The target is the nucleoid-associated protein KDA52_24725 from Planctomycetota.

Target sequence: MFKGLGNIAGIMKSAQQLQDRMGAMNDALAELRVEGTAGGGMVKIEATAQQKVTGCQIEEAIFAAGDREMIEELIVSAVNQALEKAKQAQAEQMSRMAGDLNLPGLGDMMQKFGMGGVPDDDDSSQTDEP

Starting nanobody, numbered sequentially along the chain: QVQLVESGGGLVQAGGSLRLSCAASGSTLSLAYMGWYRQAPGKQREVVATSIDENIHLYADSVKGRFTISRDNDKNTVDLQMNNLKPEDTADYYCRAKFQDRYGDFYSYWGQGTQVTVSS

Predicted complex (target, then binder):
């Protein structure tokens, strides 16, 4: 629809807004935490909503009683759960952003095709800087 | 110089509500986003909520459904409505604003913090 309107200024403004907001969103998601668990919570994996694993906690009791292969399987399971939660958080925020820019269907399309990770990194090298 | 002025902290019973407010001033740079962070004693500072613009917000899982961030671009303010407060919400709460220059670089500024105490 908007391609055939001839309103190039409006289309370009919407595209610029989307890119700016994707950049800010990507920068903000690096600080948002999710948690995956396995073994009833005896293994916990922390990750960012950008799908970077940042921590692992394993309850002492499982070391004392468990075999190594069980612990390894629980770690893999918890990691996959954490990463899936991160992917879901990204997809949810991208869907909300598309809806707020009055681009209906974009958020659904991005979620449906698994495009939760918008490829943009606002330069975050100055995260806290002086 | 950029200044962030926070208000609204205090002591409240569990189940109660507080509203934090933060106003940013003193910058000629474009405001990219604002947010609220908290730090409990002995813990690392964590993000609570971030407002990318008036309609796009991020929330930590621990506060979803209870806290609402809102942003007023005319005043460069961000508010955090905290409902159904729990003792584990007790912390120093900090406002943060990120500004962006014409080259796309971000500059981050923090408020001095406001204490929220939730008693059982």
């Amino acid at each position: 629809m908007f391609k055939g309107l001839g309103n190039i200024a409006g289309i370009m403004k919407s595209a610029q807004q989307l890119q700016d907001r994707m950049g800010a969103m990507n920068d903000a998601l690096a600080e948002l935490r999710v948690e995956g668990t396995a073994g009833g919570g005896m293994v916990k994996i922390e990750a960012t909503a950008q799908q970077k694993v940042t921590g692992c906690q394993i309850e002492e009791a499982i070391f004392a009683a468990g075999d190594r292969e069980m612990i390894e399987e629980l770690i893999v399971s918890a990691v996959n759960q954490a990463l899936e939660k991160a992917k879901q958080a990204q997809a949810e925020q991208m869907s909300r952003m598309a809806g707020d820019l009055n681009l209906p269907g974009l958020g659904d399309m991005m979620q449906k095709f698994g495009m939760g990770g918008v490829p943009d990194d606002d330069d975050s090298s100055q995260t806290d800087e002086p | 110089q950029v200044q962030l002025v926070e208000s609204g902290g205090g002591l409240v019973q569990a189940g109660g509500s507080l509203r934090l407010s933060c106003a940013a001033s003193g910058s000629t740079l474009s405001l990219a986003y604002m947010g609220w962070y908290r730090q409990a004693p002995g813990k690392q500072r964590e993000v609570v909520a971030t407002s990318i613009d008036e309609n796009i917000h991020l929330y930590a899982d621990s506060v979803k459904g209870r806290f609402t961030i809102s942003r007023d671009n005319d005043k460069n303010t961000v508010d955090l409505q905290m409902n159904n407060l729990k003792p584990e919400d007790t912390a120093d709460y900090y406002c943060r604003a990120k500004f962006q220059d014409r080259y796309g670089d971000f500059y981050s500024y923090w408020g001095q913090g406001t204490q929220v105490t939730v008693s059982s």

Every structure and binding effect described here is computed rather than measured.

## Mutant A32W/T50I/D53A

With A32W/T50I/D53A, predicted binding is improved over the starting nanobody. In the binder's CDR1, Ala32 has no consistent contact, whereas Trp32 lies against target Gly23 and Ala24, hydrogen-bonds to Asp27 and forms a backbone hydrogen bond with Arg21. Such small helix residues probably leave room for an indole ring. In CDR2, Thr50 only grazes target Ala28, while Ile50 rests on Ala28 and Glu31.

In exchange, D53A removes a salt bridge to target Arg21, and binder Tyr33 loses its contact with Ala24 and its hydrogen bond to Asp27. Added packing plausibly outweighs these losses, although no edit can be credited alone. This mutant becomes the reference, the design on which further edits are made.

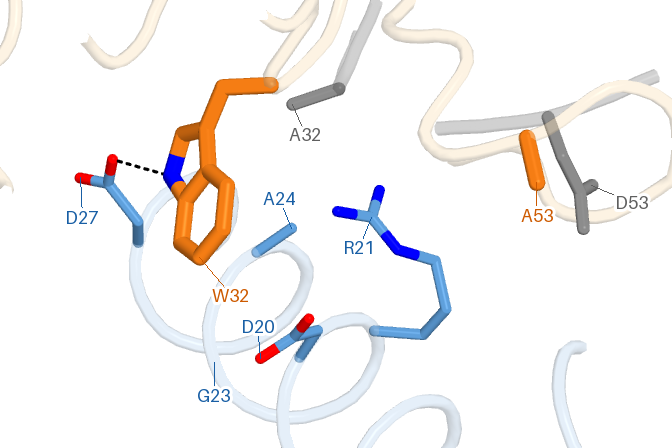
A32W and D53A near target Arg21, Gly23, Ala24 and Asp27, with old side chains gray, new ones orange and target residues blue. These views use one predicted model apiece and draw its polar contacts as dashes; the description keeps to bonds found in a majority of the models.

## Mutant I50W

I50W sharply reduces predicted binding. Binder Ile50 sits against target Ala28 and Glu31, and with tryptophan there the complex cannot be modelled reliably. The ring is probably too large for this space. Ile50 stays.

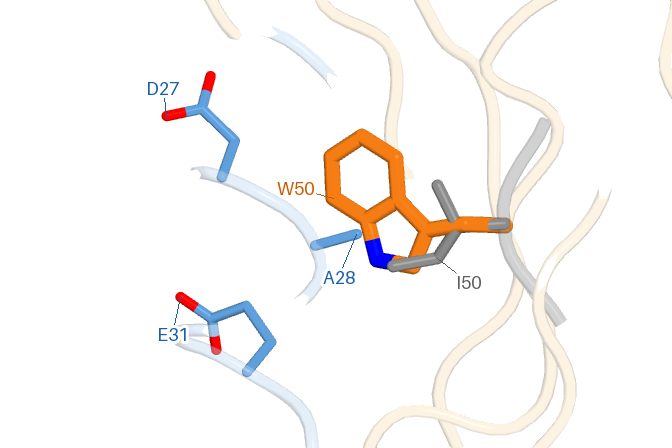
I50W beside target Asp27, Ala28 and Glu31.

## Mutant I56M

Computed binding goes up with I56M. In CDR2, Ile56 touches target Arg21, Met97 and Leu101; Met56 keeps these partners and also reaches Met25. Its longer, flexible chain seems to fit this largely nonpolar patch more fully. The edit joins the reference.

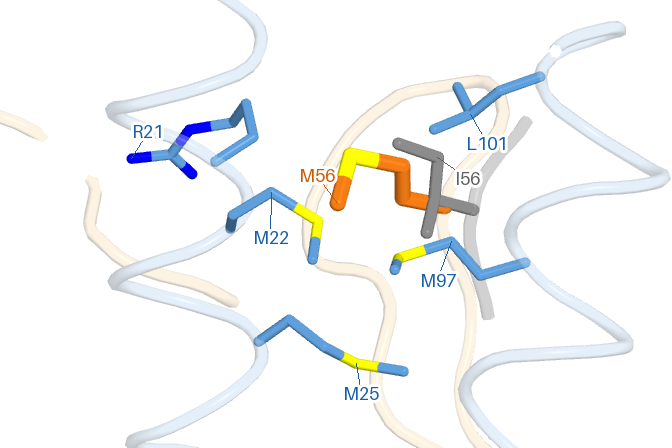
I56M among target Arg21, Met25, Met97 and Leu101.

## Mutant N55H/Y59R

N55H/Y59R leaves predicted binding essentially unchanged. In CDR2, His55 brushes target Asp100 and Leu101 as lightly as Asn55 does. Arg59 retains the backbone hydrogen bond from Tyr59 to target Gln93 and adds contact with target Arg96, but this brings positive charges together. Packing and repulsion may cancel. Neither edit is kept.

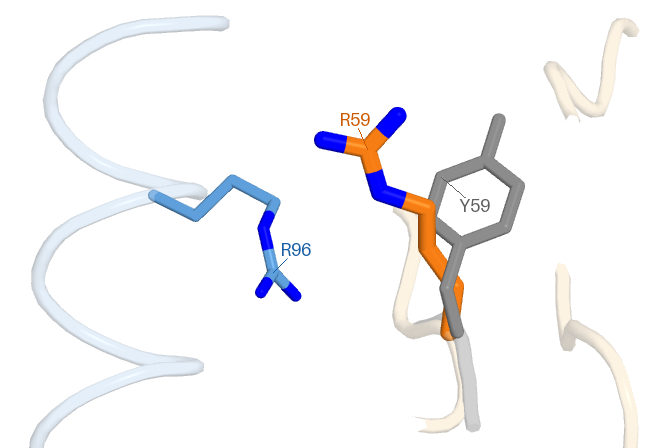
Y59R next to target Arg96.

## Mutant L31G/W32E/N55P

The combination L31G/W32E/N55P is expected to hurt binding. In CDR1, Gly31 gives up the leucine's faint contact with target Arg21. Glu32 touches target Ala24 and Asp27, but lacks the tryptophan's hydrogen bonds and places a negative charge beside that aspartate. The binder also loses the Lys98 salt bridge to Asp27 and the Ile52 backbone hydrogen bond to Arg21.

Closer packing of binder Pro55 against target Asp100 and Leu101, and a new hydrogen bond from Tyr33 to target Glu31, do not compensate. W32E is a plausible cause, though it is not tested alone. The reference stands.

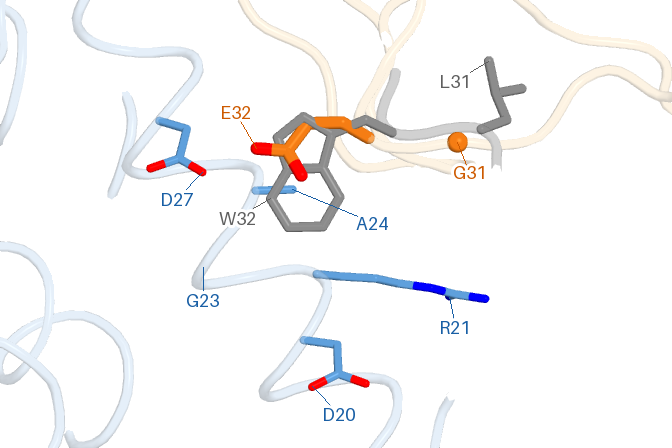
W32E and L31G with target Arg21, Gly23, Ala24 and Asp27.

## Mutant Y33L

For Y33L, predicted binding is reduced. The CDR1 tyrosine covers target Asp27 and Ala28, whereas leucine only skims Ala24 and Asp27. Binder Trp32 loses its backbone hydrogen bond to target Arg21, Ile52 its packing against Arg21, and Val47 its packing against Glu31. The ring may therefore help seat the surrounding interface, and it is retained.

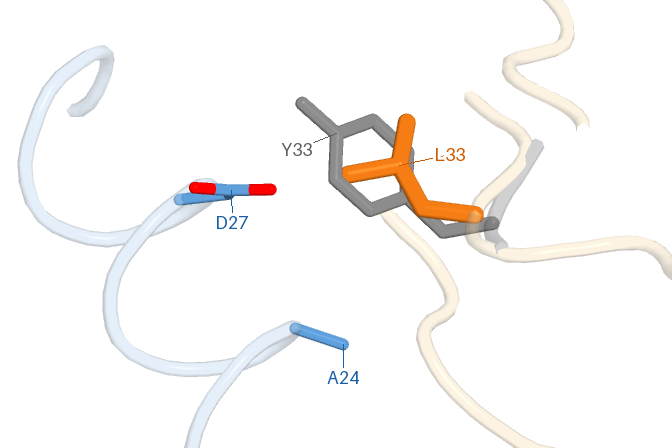
Y33L near target Ala24 and Asp27, with the old binder superposed on the new pose.

## Mutant I52E/L58M

Computed binding drops steeply with I52E/L58M. In the reference CDR2, Ile52 contacts target Arg21, Ala24 and Met25, and Leu58 contacts Met25, Ala28, Leu32 and Gln93. The mutant has no dependable bound model. Burying a glutamate against mostly nonpolar groups is likely costly, but the methionine may also contribute. Both edits are dropped.

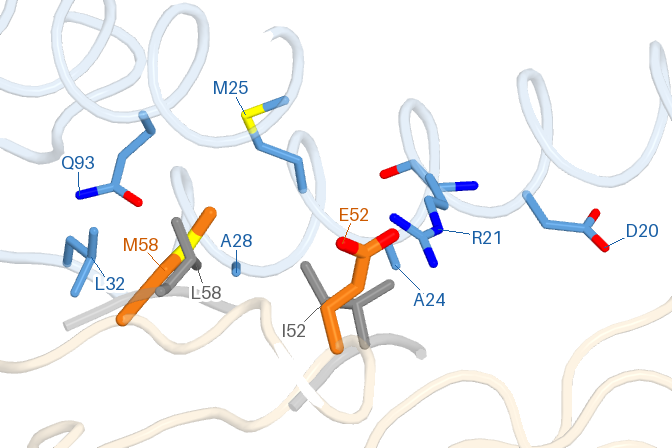
L58M and I52E with target Arg21, Ala24, Met25, Ala28, Leu32 and Gln93.

## Mutant Y33K

Y33K is expected to hurt binding severely. Lysine might seem to complement target Asp27, which binder Tyr33 touches along with Ala28, yet no convincing complex emerges. Together with Y33L, this suggests that the site needs a broad ring more than an aliphatic chain or a positive charge. Tyr33 remains.

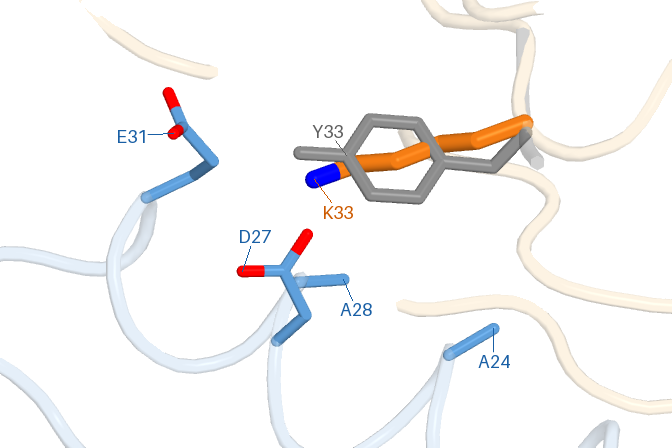
Y33K superposed on the reference pose, near target Ala24, Asp27, Ala28 and Glu31.

## Mutant L58R/Y59K

With L58R/Y59K, predicted binding is greatly reduced. Binder Leu58 normally meets target Met25, Ala28, Leu32 and Gln93, and Tyr59 bonds to Gln93 through its backbone; the mutant's placement is uncertain. Arginine probably suits the leucine's nonpolar surroundings poorly, and both new charges could repel target Arg96. Neither edit is carried forward.

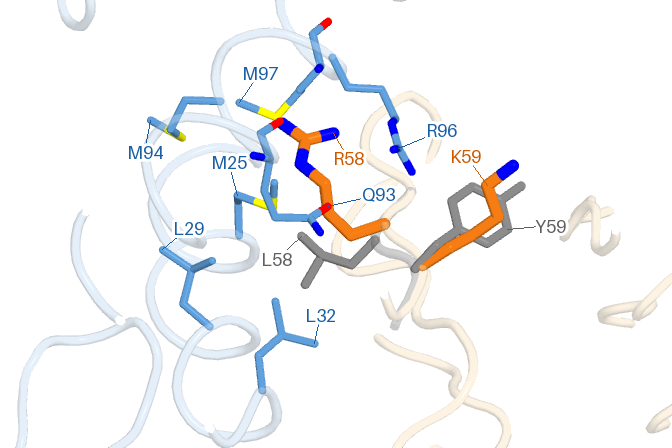
L58R and Y59K overlaid on the reference pose, with target Met25, Leu32, Gln93 and Arg96.

## Mutant I50R

I50R sends computed binding far down. Although target Glu31 offers an opposite charge, the packing of binder Ile50 against Ala28 and Glu31 gives way to no reliable arrangement. As with tryptophan, the side chain may simply be too large. The reference keeps isoleucine.

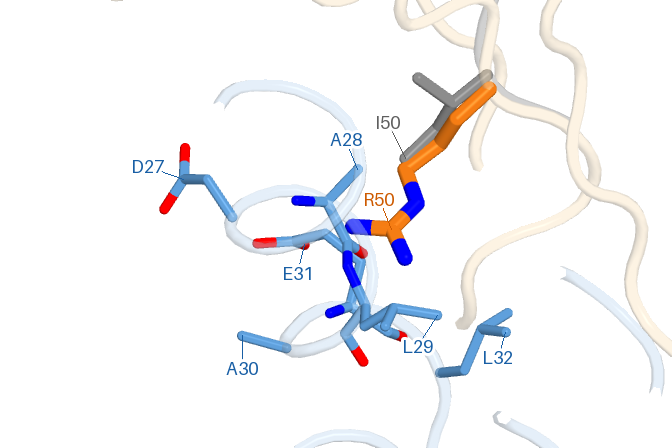
I50R placed on the reference pose, beside target Asp27, Ala28, Glu31 and Leu32.

## Mutant L58Y

Predicted binding is much reduced by L58Y. Binder Leu58 fits among target Met25, Ala28, Leu32 and Gln93, while the tyrosine mutant cannot be placed with confidence. A rigid ring with a polar tip probably crowds this site. The edit is discarded.

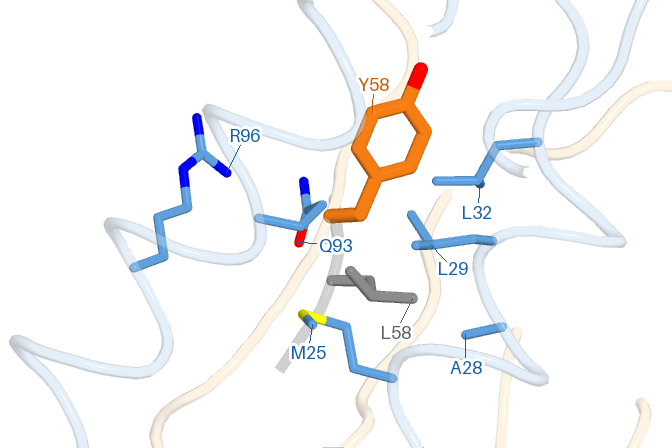
L58Y among target Met25, Ala28, Leu29, Leu32 and Gln93.

## Mutant I50M/I52L/R96Y

I50M/I52L/R96Y causes a large fall in computed binding. The CDR2 edits reshape side chains that lie along the target helix from Arg21 to Glu31, and the CDR3 edit removes the salt bridge between binder Arg96 and target Glu31. Without a trustworthy model or separate edits, the effects of shape and charge cannot be distinguished. The reference is retained.

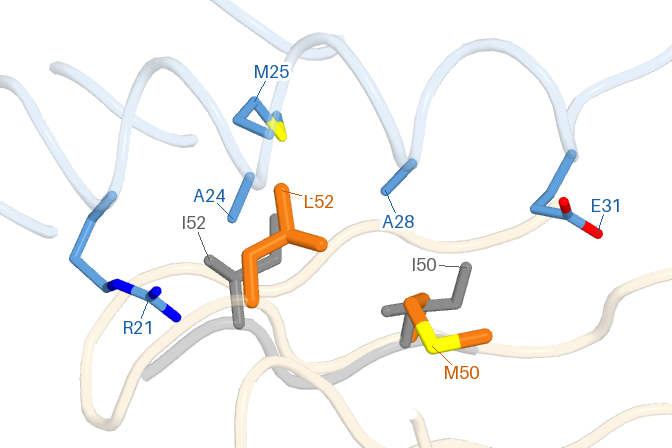
I52L and I50M superposed on the reference pose, with target Arg21, Ala24, Met25, Ala28 and Glu31.

## Mutant M56Q/K98R

M56Q/K98R is expected to help binding. Binder Gln56 keeps the methionine's contact with target Met97 and trades its other packing for hydrogen bonds to Arg21 and to both the side chain and backbone of Gln93. In CDR3, the Lys98 salt bridge to target Asp27 disappears, and Arg98 only grazes Asp27 and Glu31.

Elsewhere, binder Trp32 gains contact with target Asp20, and Tyr33 reaches Ala24 and hydrogen-bonds to Glu31. Binder Trp32 and Ile52 lose their backbone hydrogen bonds to Arg21, and Val47 leaves target Leu32. The glutamine amide, which both donates and accepts hydrogen bonds, may explain the gain, but the edits are not separated. Both enter the reference.

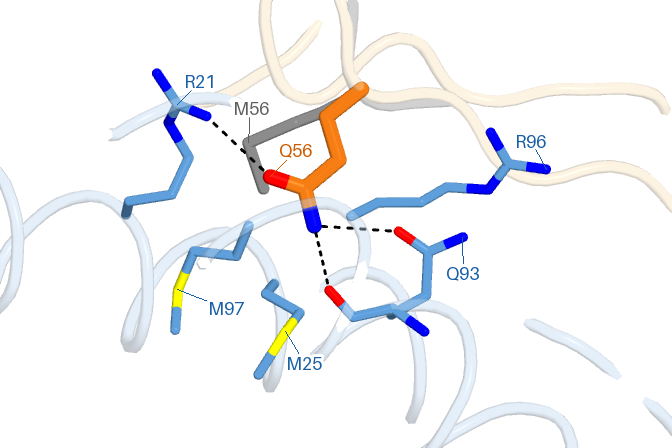
M56Q near target Arg21, Met25, Gln93 and Met97, with the old binder overlaid on the new pose.

## Mutant R96E

With R96E, computed binding goes down sharply. Binder Arg96 forms a salt bridge with target Glu31, whereas Glu96 has no stable partner and the nanobody adopts a different pose. Reversing the charge likely turns an anchoring attraction into repulsion. The arginine stays.

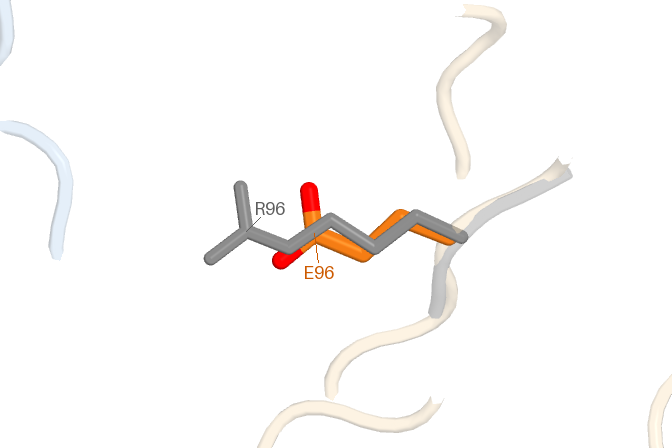
R96E with the old binder superposed on the new pose and no target residue near enough to be drawn.

## Mutant L58V

L58V reduces predicted binding. Binder Leu58 now contacts target Ala28, Leu29, Leu32 and Gln93, of which valine keeps only Gln93. It appears too short to reach the nonpolar helix face, and the edit is not adopted.

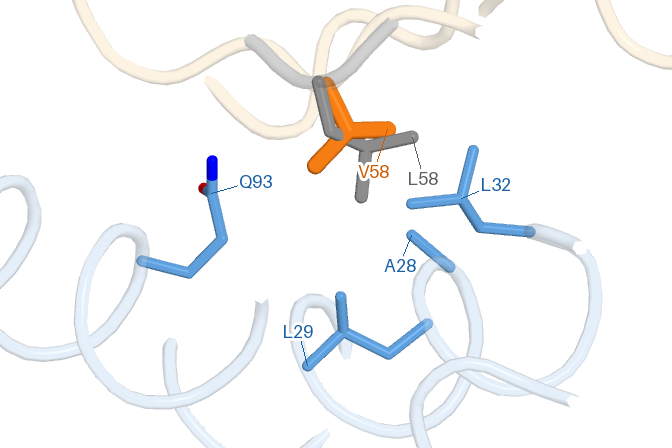
L58V with target Ala28, Leu29, Leu32 and Gln93.

## Final design and target preferences

The best design carries A32W/T50I/D53A/I56Q/K98R. Its predicted binding is greatly improved over the start, and its interface is modelled with moderate confidence.

Final sequence: QVQLVESGGGLVQAGGSLRLSCAASGSTLSLWYMGWYRQAPGKQREVVAISIAENQHLYADSVKGRFTISRDNDKNTVDLQMNNLKPEDTADYYCRARFQDRYGDFYSYWGQGTQVTVSS

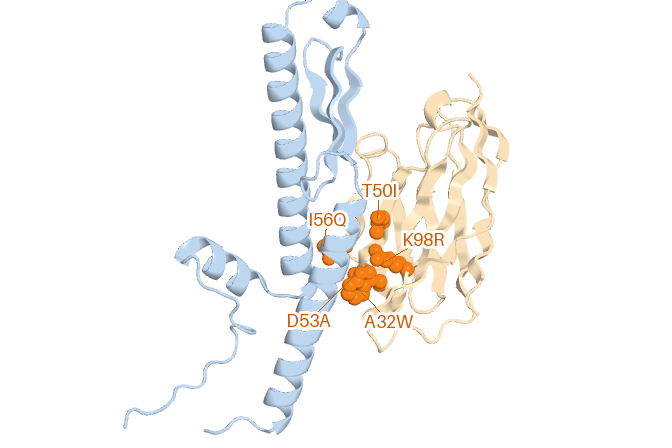
The final complex, with the target pale blue, the binder pale orange and side chains that differ from the start as orange spheres.

The predictions favor a binder that covers the target helix from Asp20 to Leu32 with closely fitting side chains. Aromatic rings at binder positions 32 and 33 lie over the small target residues Gly23, Ala24 and Ala28 while hydrogen-bonding to Asp27 and Glu31. Medium-sized aliphatic residues, binder Ile50, Ile52 and Leu58, supply the nonpolar core.

Around that core, the models favor matched polar groups. Binder Arg96 and framework Tyr37 engage target Glu31, while binder Asn55 and Lys64 pair with target Asp100 and Glu92. Binder position 56 suits a long, flexible, neutral side chain: methionine or, in combination with Arg98, a glutamine linking target Arg21 and Gln93.

The predictions disfavor oversized residues at binder position 50, larger or shorter replacements for Leu58, loss of the ring at 33 and an acid at 96. Charged residues at 52 and 58 and an acid at 32 also look unfavorable, although that evidence comes only from combined edits.